Nanobody substitutions against an Acidaminobacter thiamine-binding domain protein

A proline, set in a short loop between a helix and a strand, marks this site on the thiamine-binding protein domain-containing protein of Acidaminobacter. The binder is a nanobody, numbered sequentially along its chain rather than by an antibody scheme. All structures and binding changes here are computed, and none is confirmed by measurement.

Target sequence: MSSMGKAAGLVGAQVIFTPVQTSDVEAAVESALKVIHEFPLSIETNAMATLIRGDLETILDMVSALYKAMDSQGVFTLDIRLSNTCGI

Starting nanobody: QVQLQESGGGLVQAGGSLRLSCAASGNTSGIRVMGWYRQAPGKEREFVAAINDIGRTSYADSVKGRFTISRDNAKNTVYLQMNSLKPEDTAVYYCASNNFDYWGQGTQVTVSS

In silico complex, binder last:
Amino acid sequence: MSSMGKAAGLVGAQVIFTPVQTSDVEAAVESALKVIHEFPLSIETNAMATLIRGDLETILDMVSALYKAMDSQGVFTLDIRLSNTCGI
Amino acid sequence: QVQLQESGGGLVQAGGSLRLSCAASGNTSGIRVMGWYRQAPGKEREFVAAINDIGRTSYADSVKGRFTISRDNAKNTVYLQMNSLKPEDTAVYYCASNNFDYWGQGTQVTVSS
């Protein structure tokens, strides 16, 4: 396993946003994705998660903005996994 | 496949300016984010700046206010305007793109005091 992410200053993140007790799950998820896409990060979204790569501080800024934006809209859980191993 | 080619490096006195360019070619249709990293001798590669396809930017604290990243989407090219250069900015500067699987070969920037 290369240390590419560590050597490049690169961080991987897996973001799982789960709205709770909402009648419009799709709208909540679309709102969350809109916030994530405001940041200059690599973003790949599939059915299970959003996979992100980029600078640590930018990722942390994104997580903060995401939490605040979605906190104003409803109830959710937010799971974040950070890695310095090529974005595992 | 994407190829990245940096240009614009060189020797400059402290307080001076340089503009780096990074042109992307090949299968560029999926490139959403491009950025600059640098590596000084004996140090790990570190983040400098990034820009996405809607023009949002981020910068390392050490370069904020001095460096500006910009992008020409029609040319698939990003630029790094480096002002008020300091000796500690001396490094090889690398361009990187999408998923950070694509890297240029680097361009040397040397800032003499």

In the starting model, binder Val33 lies against target Pro40, Leu41 and Ser42. Binder Asn52 and Arg56 meet the target around Glu38 to Pro40, while binder Asn99, Phe100 and Asp101 meet the strands carrying target Ser42 and Arg53. Each candidate is built on, and compared with, the best design so far, called the working design. Substitutions are always in the binder.

1. Problem: Evaluate the effect of p.Ala50Ser/p.Phe100Arg on predicted affinity. Solution: Predicted affinity decreases sharply, and no reliable complex emerges. Ala50 in CDR2 only grazes target Pro40, but Phe100 in CDR3 covers target Leu10, Ser42, Arg53 and Gly54. Replacing that ring with a positive charge beside target Arg53 is a plausible cause, although the substitutions are not tested separately.

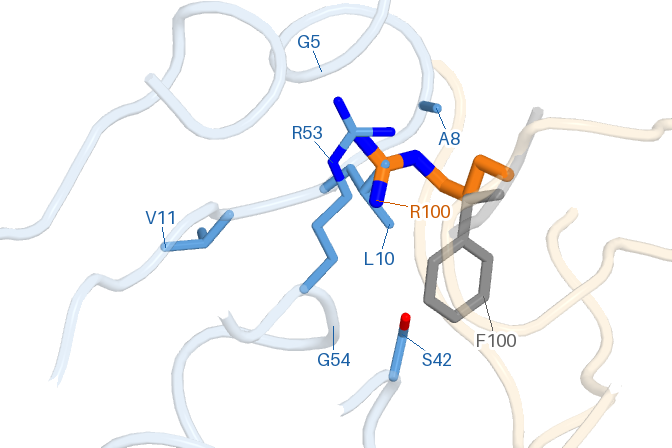
p.Phe100Arg laid onto the earlier pose near target Leu10, Ser42 and Arg53, with the old side chain gray, the new one orange and target residues blue. These views use one predicted model apiece and draw its polar contacts as dashes; some don't hold up in repeat predictions, and the text doesn't count them.

2. Problem: Would the p.Asn52Met variant be expected to bind better or worse than the working design? Solution: Much worse, in prediction. Asn52 in CDR2 hydrogen-bonds to the backbone of target Phe39 and rests against Pro40. Methionine is longer and lacks the amide for that bond, which may be why the model cannot place this candidate convincingly.

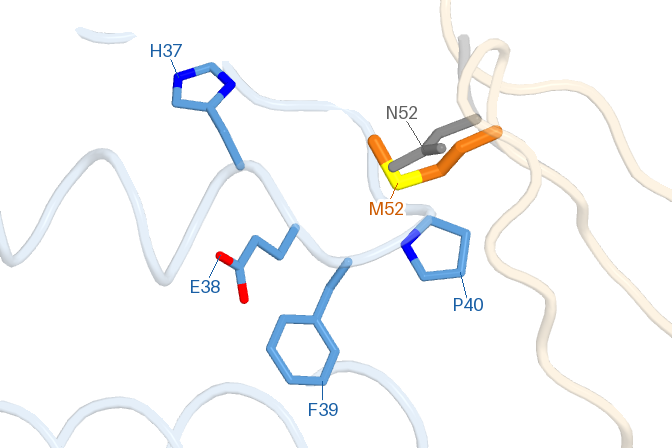
p.Asn52Met beside target Glu38, Phe39 and Pro40.

3. Problem: In what direction, if any, would p.Ile51Leu/p.Arg56Tyr move predicted binding? Solution: It stays about where it is. In CDR2, leucine skims target Pro40 just as isoleucine does. Tyr56 keeps contact with target Glu38 but gives up arginine's salt bridge, while binder Ala50 settles against Pro40. The salt bridge thus seems dispensable, at least in this pairing. Neither substitution is kept.

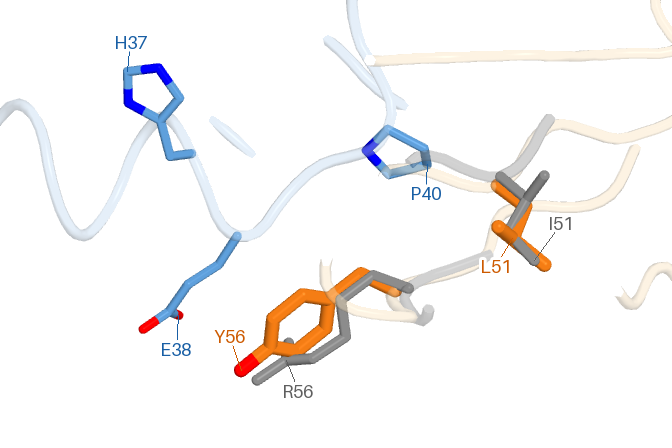
p.Ile51Leu/p.Arg56Tyr with target His37, Glu38 and Pro40.

4. Problem: Predict the consequence of p.Ile54Arg/p.Arg56Gly for target engagement. Solution: Probably far weaker engagement, with no dependable binding geometry. Ile54 in CDR2 brushes target His37 and Glu38. Glycine at 56 removes the side chain that meets Glu38 and may loosen the loop, while arginine at 54 adds length and charge. Either or both could be responsible.

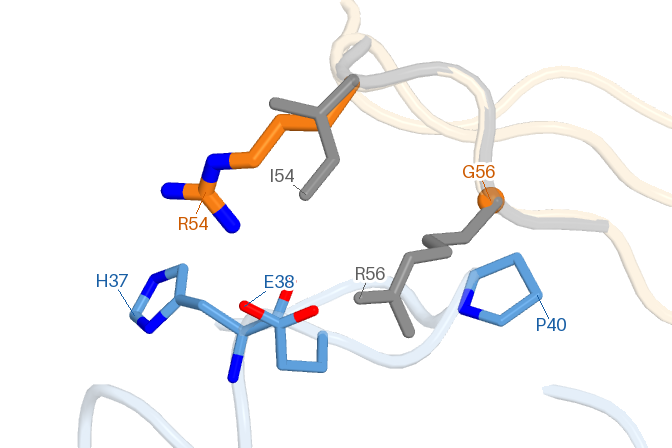
p.Ile54Arg/p.Arg56Gly laid onto the earlier pose near target His37, Glu38 and Pro40.

5. Problem: Is it correct to say that p.Arg56Trp outperforms the working design in predicted binding? Solution: No; it is predicted to underperform badly, and its placement is uncertain. Tryptophan cannot form arginine's salt bridge with target Glu38, but neither can the tyrosine tolerated in candidate 3. The bulk of the fused rings is therefore a likelier explanation than the lost charge.

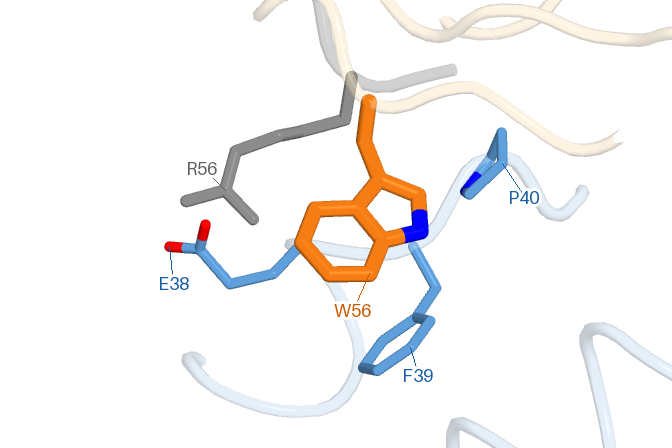
p.Arg56Trp beside target Glu38, Phe39 and Pro40.

6. Problem: Evaluate the effect of p.Ile51Tyr on modelled affinity. Solution: Modelled affinity decreases steeply, leaving no credible complex. Ile51 hardly reaches target Pro40, so its contacts do not explain this. The position usually faces into the nanobody fold, where leucine may fit but a large polar ring could distort CDR2.

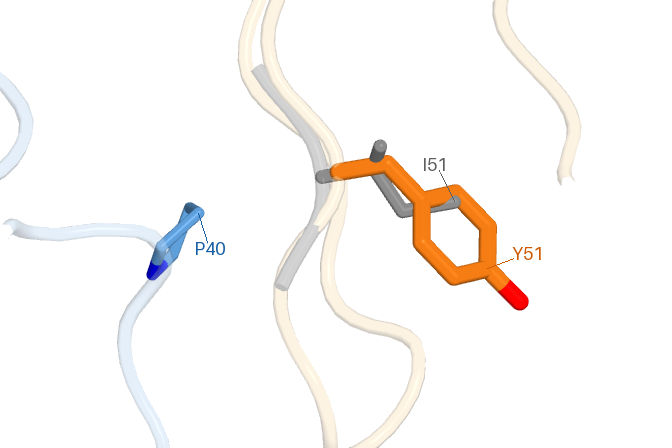
p.Ile51Tyr near target Pro40.

7. Problem: Would p.Asn99Ile be expected to bind better or worse than the working design? Solution: Far worse, by prediction, with no settled position on the target. Asn99 in CDR3 hydrogen-bonds through its side chain to target Ser42 and Glu44, and through its backbone to Ser42 and Arg53. Isoleucine offers these polar partners only hydrocarbon, which presumably unravels the network.

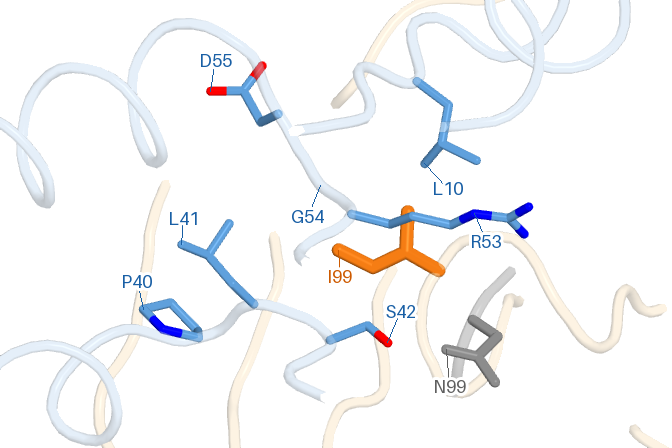
p.Asn99Ile laid onto the earlier pose near target Ser42, Arg53 and Gly54.

8. Problem: In what direction, if any, would p.Arg32Ser/p.Phe100Tyr move computed binding? Solution: Upward, by the calculation, and this becomes the working design. Position 32 in CDR1 has no lasting target contact as either residue. Tyr100 covers target Leu10, Ser42, Arg53 and Gly54 as phenylalanine does, and binder Ala50 now leans on target Pro40. A hydroxyl may suit this partly polar patch, but it gains no evident hydrogen bond, and neither substitution can take sole credit.

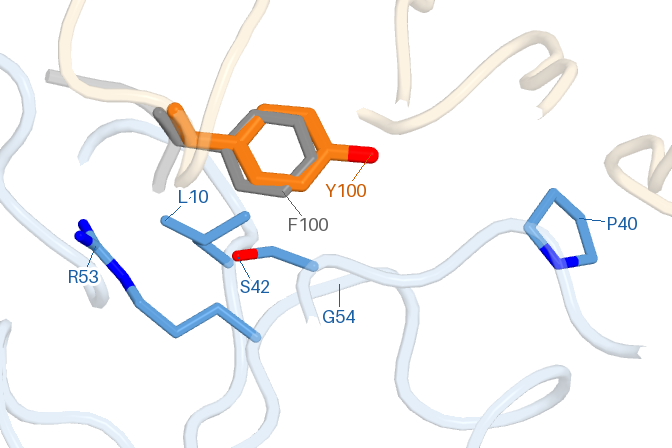
p.Phe100Tyr among target Leu10, Ser42, Arg53 and Gly54.

9. Problem: Predict the consequence of p.Val33Arg for target engagement. Solution: Probably much weaker engagement; the model finds no trustworthy arrangement. Val33 in CDR1 nestles against target Pro40, Leu41 and Ser42. That close, largely nonpolar contact appears to leave little room for a long, charged side chain.

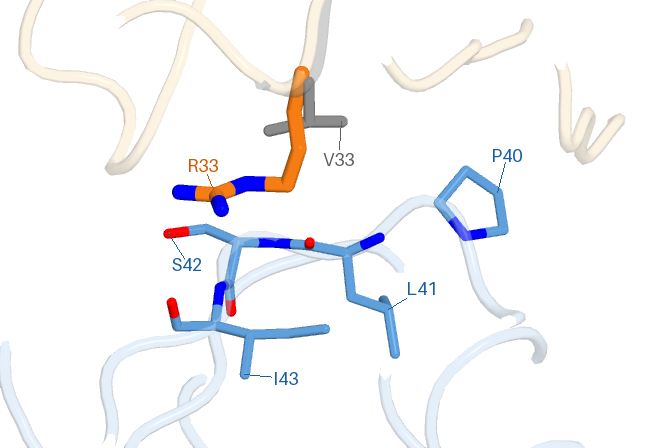
p.Val33Arg laid onto the earlier pose near target Pro40, Leu41 and Ser42.

10. Problem: Is it correct to say that p.Val33Trp outperforms the working design in modelled binding? Solution: No; it is predicted to fall far short, again without a reliable complex. Tryptophan is hydrophobic like valine but much larger. Taken with the arginine result, this suggests that size is limiting against target Pro40 to Ser42.

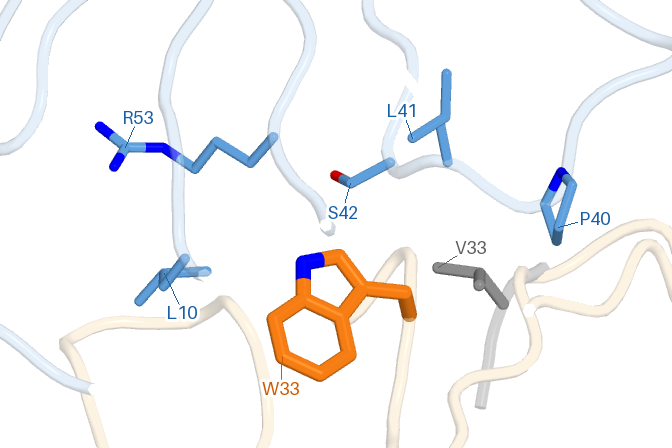
p.Val33Trp with target Pro40, Leu41, Ser42 and Arg53.

11. Problem: Evaluate the effect of p.Asp101Glu on predicted affinity. Solution: There is no discernible effect on predicted affinity. Asp101 in CDR3 forms a salt bridge with target Arg53, whereas the longer glutamate finds no stable partner. The backbone hydrogen bond from binder Asn99 to Arg53 also disappears. These interactions may contribute little, perhaps because water competes for them. Aspartate stays.

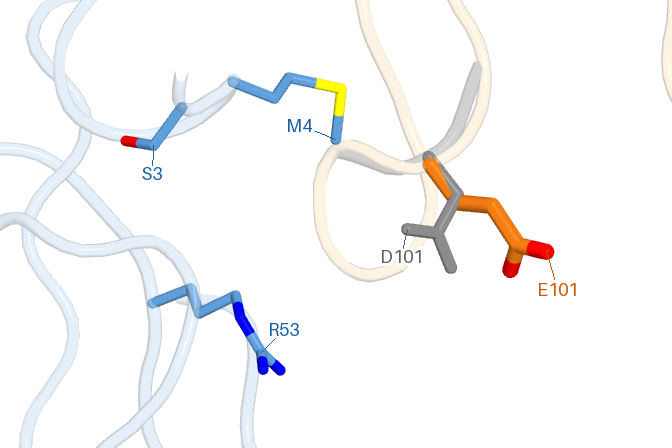
p.Asp101Glu near target Ser3, Met4 and Arg53.

12. Problem: Would p.Asn99Lys be expected to bind better or worse than the working design? Solution: Worse, according to the prediction. Lysine might seem a match for target Glu44, yet it holds no consistent contact, forfeiting asparagine's bonds to Ser42, Glu44 and Arg53. Binder Tyr100 loses target Ser42 and Gly54, although binder Asn98 moves against Ser42. Together with the isoleucine result, this points to a need for a short amide.

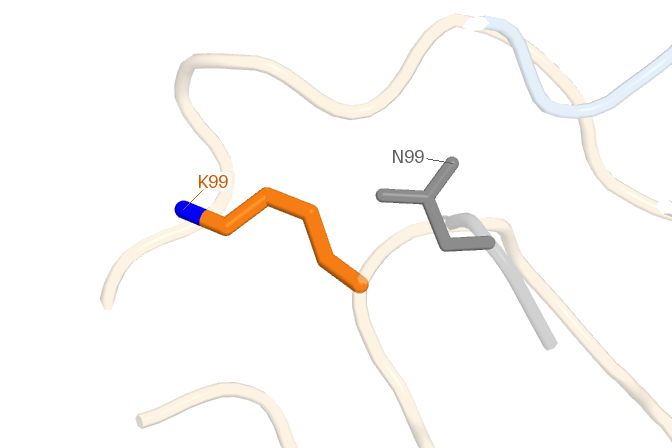
p.Asn99Lys, with the old binder laid onto the new pose and no target residue near enough to draw.

13. Problem: In what direction, if any, would p.Arg56Asn move predicted binding? Solution: Upward; this candidate becomes the working design. Asn56 trades the salt bridge with target Glu38 for a hydrogen bond to that residue's backbone, and binder Asn52 now bonds to the same backbone. A compact amide seems to let CDR2 grip the main chain, consistent with tyrosine bringing no gain and tryptophan a large loss.

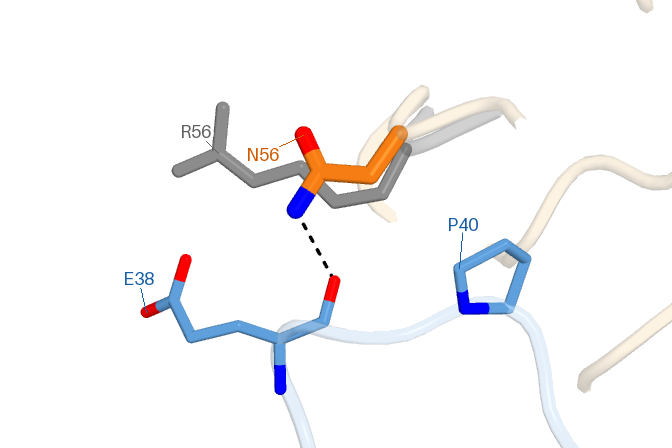
p.Arg56Asn beside target Glu38 and Pro40.

14. Problem: Predict the consequence of p.Ile51Met/p.Asn52Leu for target engagement. Solution: Probably far weaker engagement, with no well-defined complex. Ile51 is only marginally near target Pro40, but Asn52 now bonds to the backbone of target Glu38 and Phe39. Leucine is similar in size to asparagine yet cannot make those bonds. That fits candidate 2, although Met51 may also contribute.

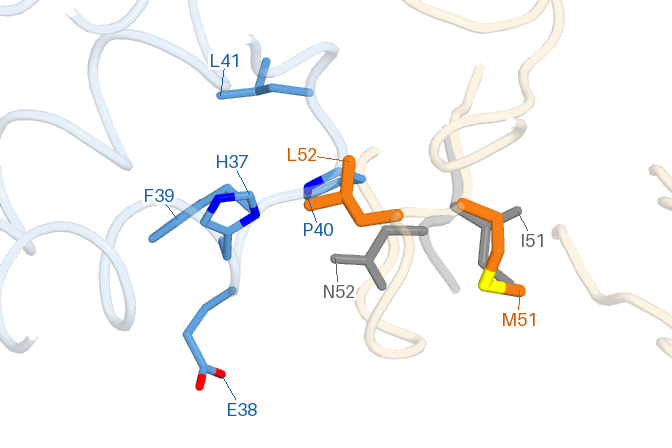
p.Ile51Met/p.Asn52Leu laid onto the earlier pose near target Glu38, Phe39 and Pro40.

15. Problem: Is it correct to say that p.Asn98Gly outperforms the working design in computed binding? Solution: Yes; it is predicted to bind better and becomes the working design. Asn98 in CDR3 scarcely meets target Ser42, and glycine makes no persistent contact. Binder Tyr37 loses target Leu10, binder Ala50 loses Pro40, and binder Asn99 loses its backbone bond to Ser42. The contacts therefore do not explain the gain; glycine may simply ease strain in the loop.

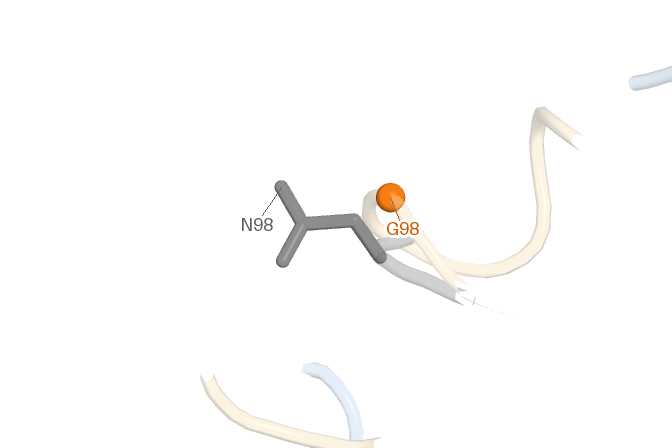
p.Asn98Gly, with no target residue close enough to be drawn.

16. Problem: Evaluate the effect of p.Tyr100His on predicted affinity. Solution: Predicted affinity decreases. Histidine still lies against target Leu10 and Arg53 but no longer reaches Ser42. Its smaller, more polar ring probably covers this patch less well than a six-membered aromatic ring does.

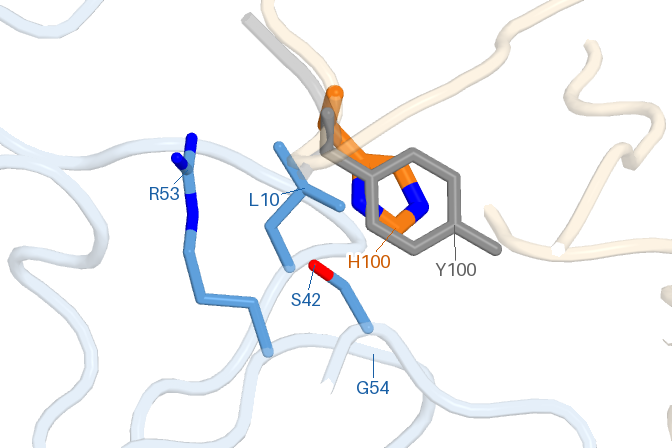
p.Tyr100His among target Leu10, Ser42, Arg53 and Gly54.

17. Problem: Would p.Val33Ile be expected to bind better or worse than the working design? Solution: Neither; the prediction is about the same. Isoleucine keeps the contacts with target Pro40, Leu41 and Ser42. Binder Tyr37 and Trp103 gain contact with target Leu10, and binder Asn52 bonds to the backbone of target His37, all without net benefit. An extra carbon apparently fits where arginine and tryptophan do not. Valine is retained.

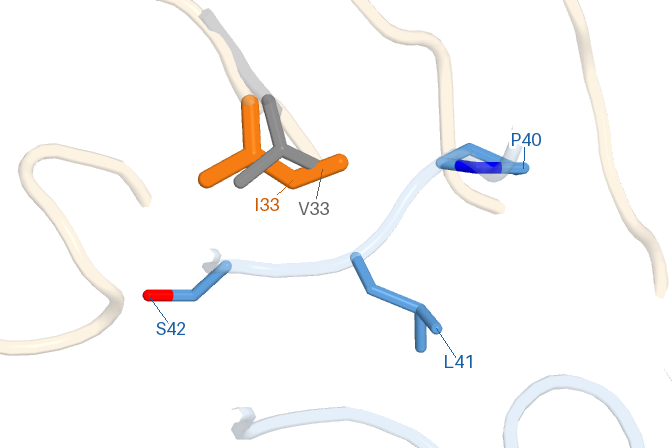
p.Val33Ile against target Pro40, Leu41 and Ser42.

The best design overall is candidate 15, carrying p.Arg32Ser/p.Arg56Asn/p.Asn98Gly/p.Phe100Tyr. It is predicted to bind far better than the starting nanobody, and its interface is modelled with confidence.

Final sequence: QVQLQESGGGLVQAGGSLRLSCAASGNTSGISVMGWYRQAPGKEREFVAAINDIGNTSYADSVKGRFTISRDNAKNTVYLQMNSLKPEDTAVYYCASGNYDYWGQGTQVTVSS

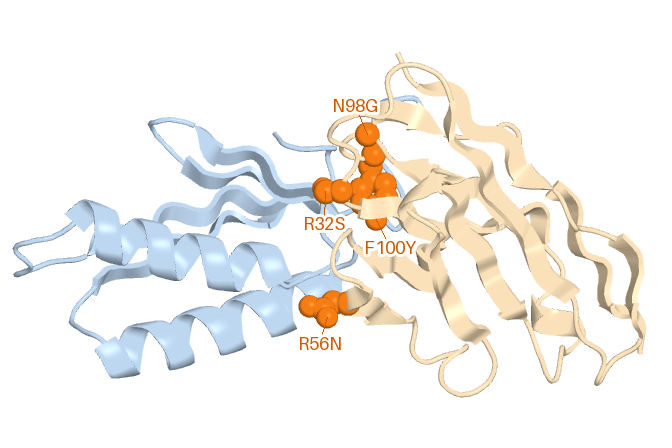
The whole final complex, with the target pale blue, the binder pale orange and side chains that differ from the start as orange spheres.

Around target Pro40, the predictions favor compact side chains: valine or isoleucine at binder position 33, and asparagine at 52 and 56 to bond with the target backbone at Glu38 and Phe39. On the strands, they favor binder Asn99, bonding to target Ser42 and Glu44, and a six-membered aromatic ring at 100 over target Leu10, Ser42 and Arg53. Glycine is preferred just before them, at 98. Salt bridges to target Glu38 and Arg53 appear expendable. Binder Arg45, Phe47 and Ser58 also meet target Gly9, Asp55 and Thr58, respectively, but their preferences are untested.

The predictions argue against arginine or tryptophan at binder position 33, tyrosine at 51, tryptophan at 56, and histidine or possibly arginine at 100. They especially disfavor trading the amides of binder Asn52 and Asn99 for hydrophobic side chains, and lysine is a poor substitute at 99 as well.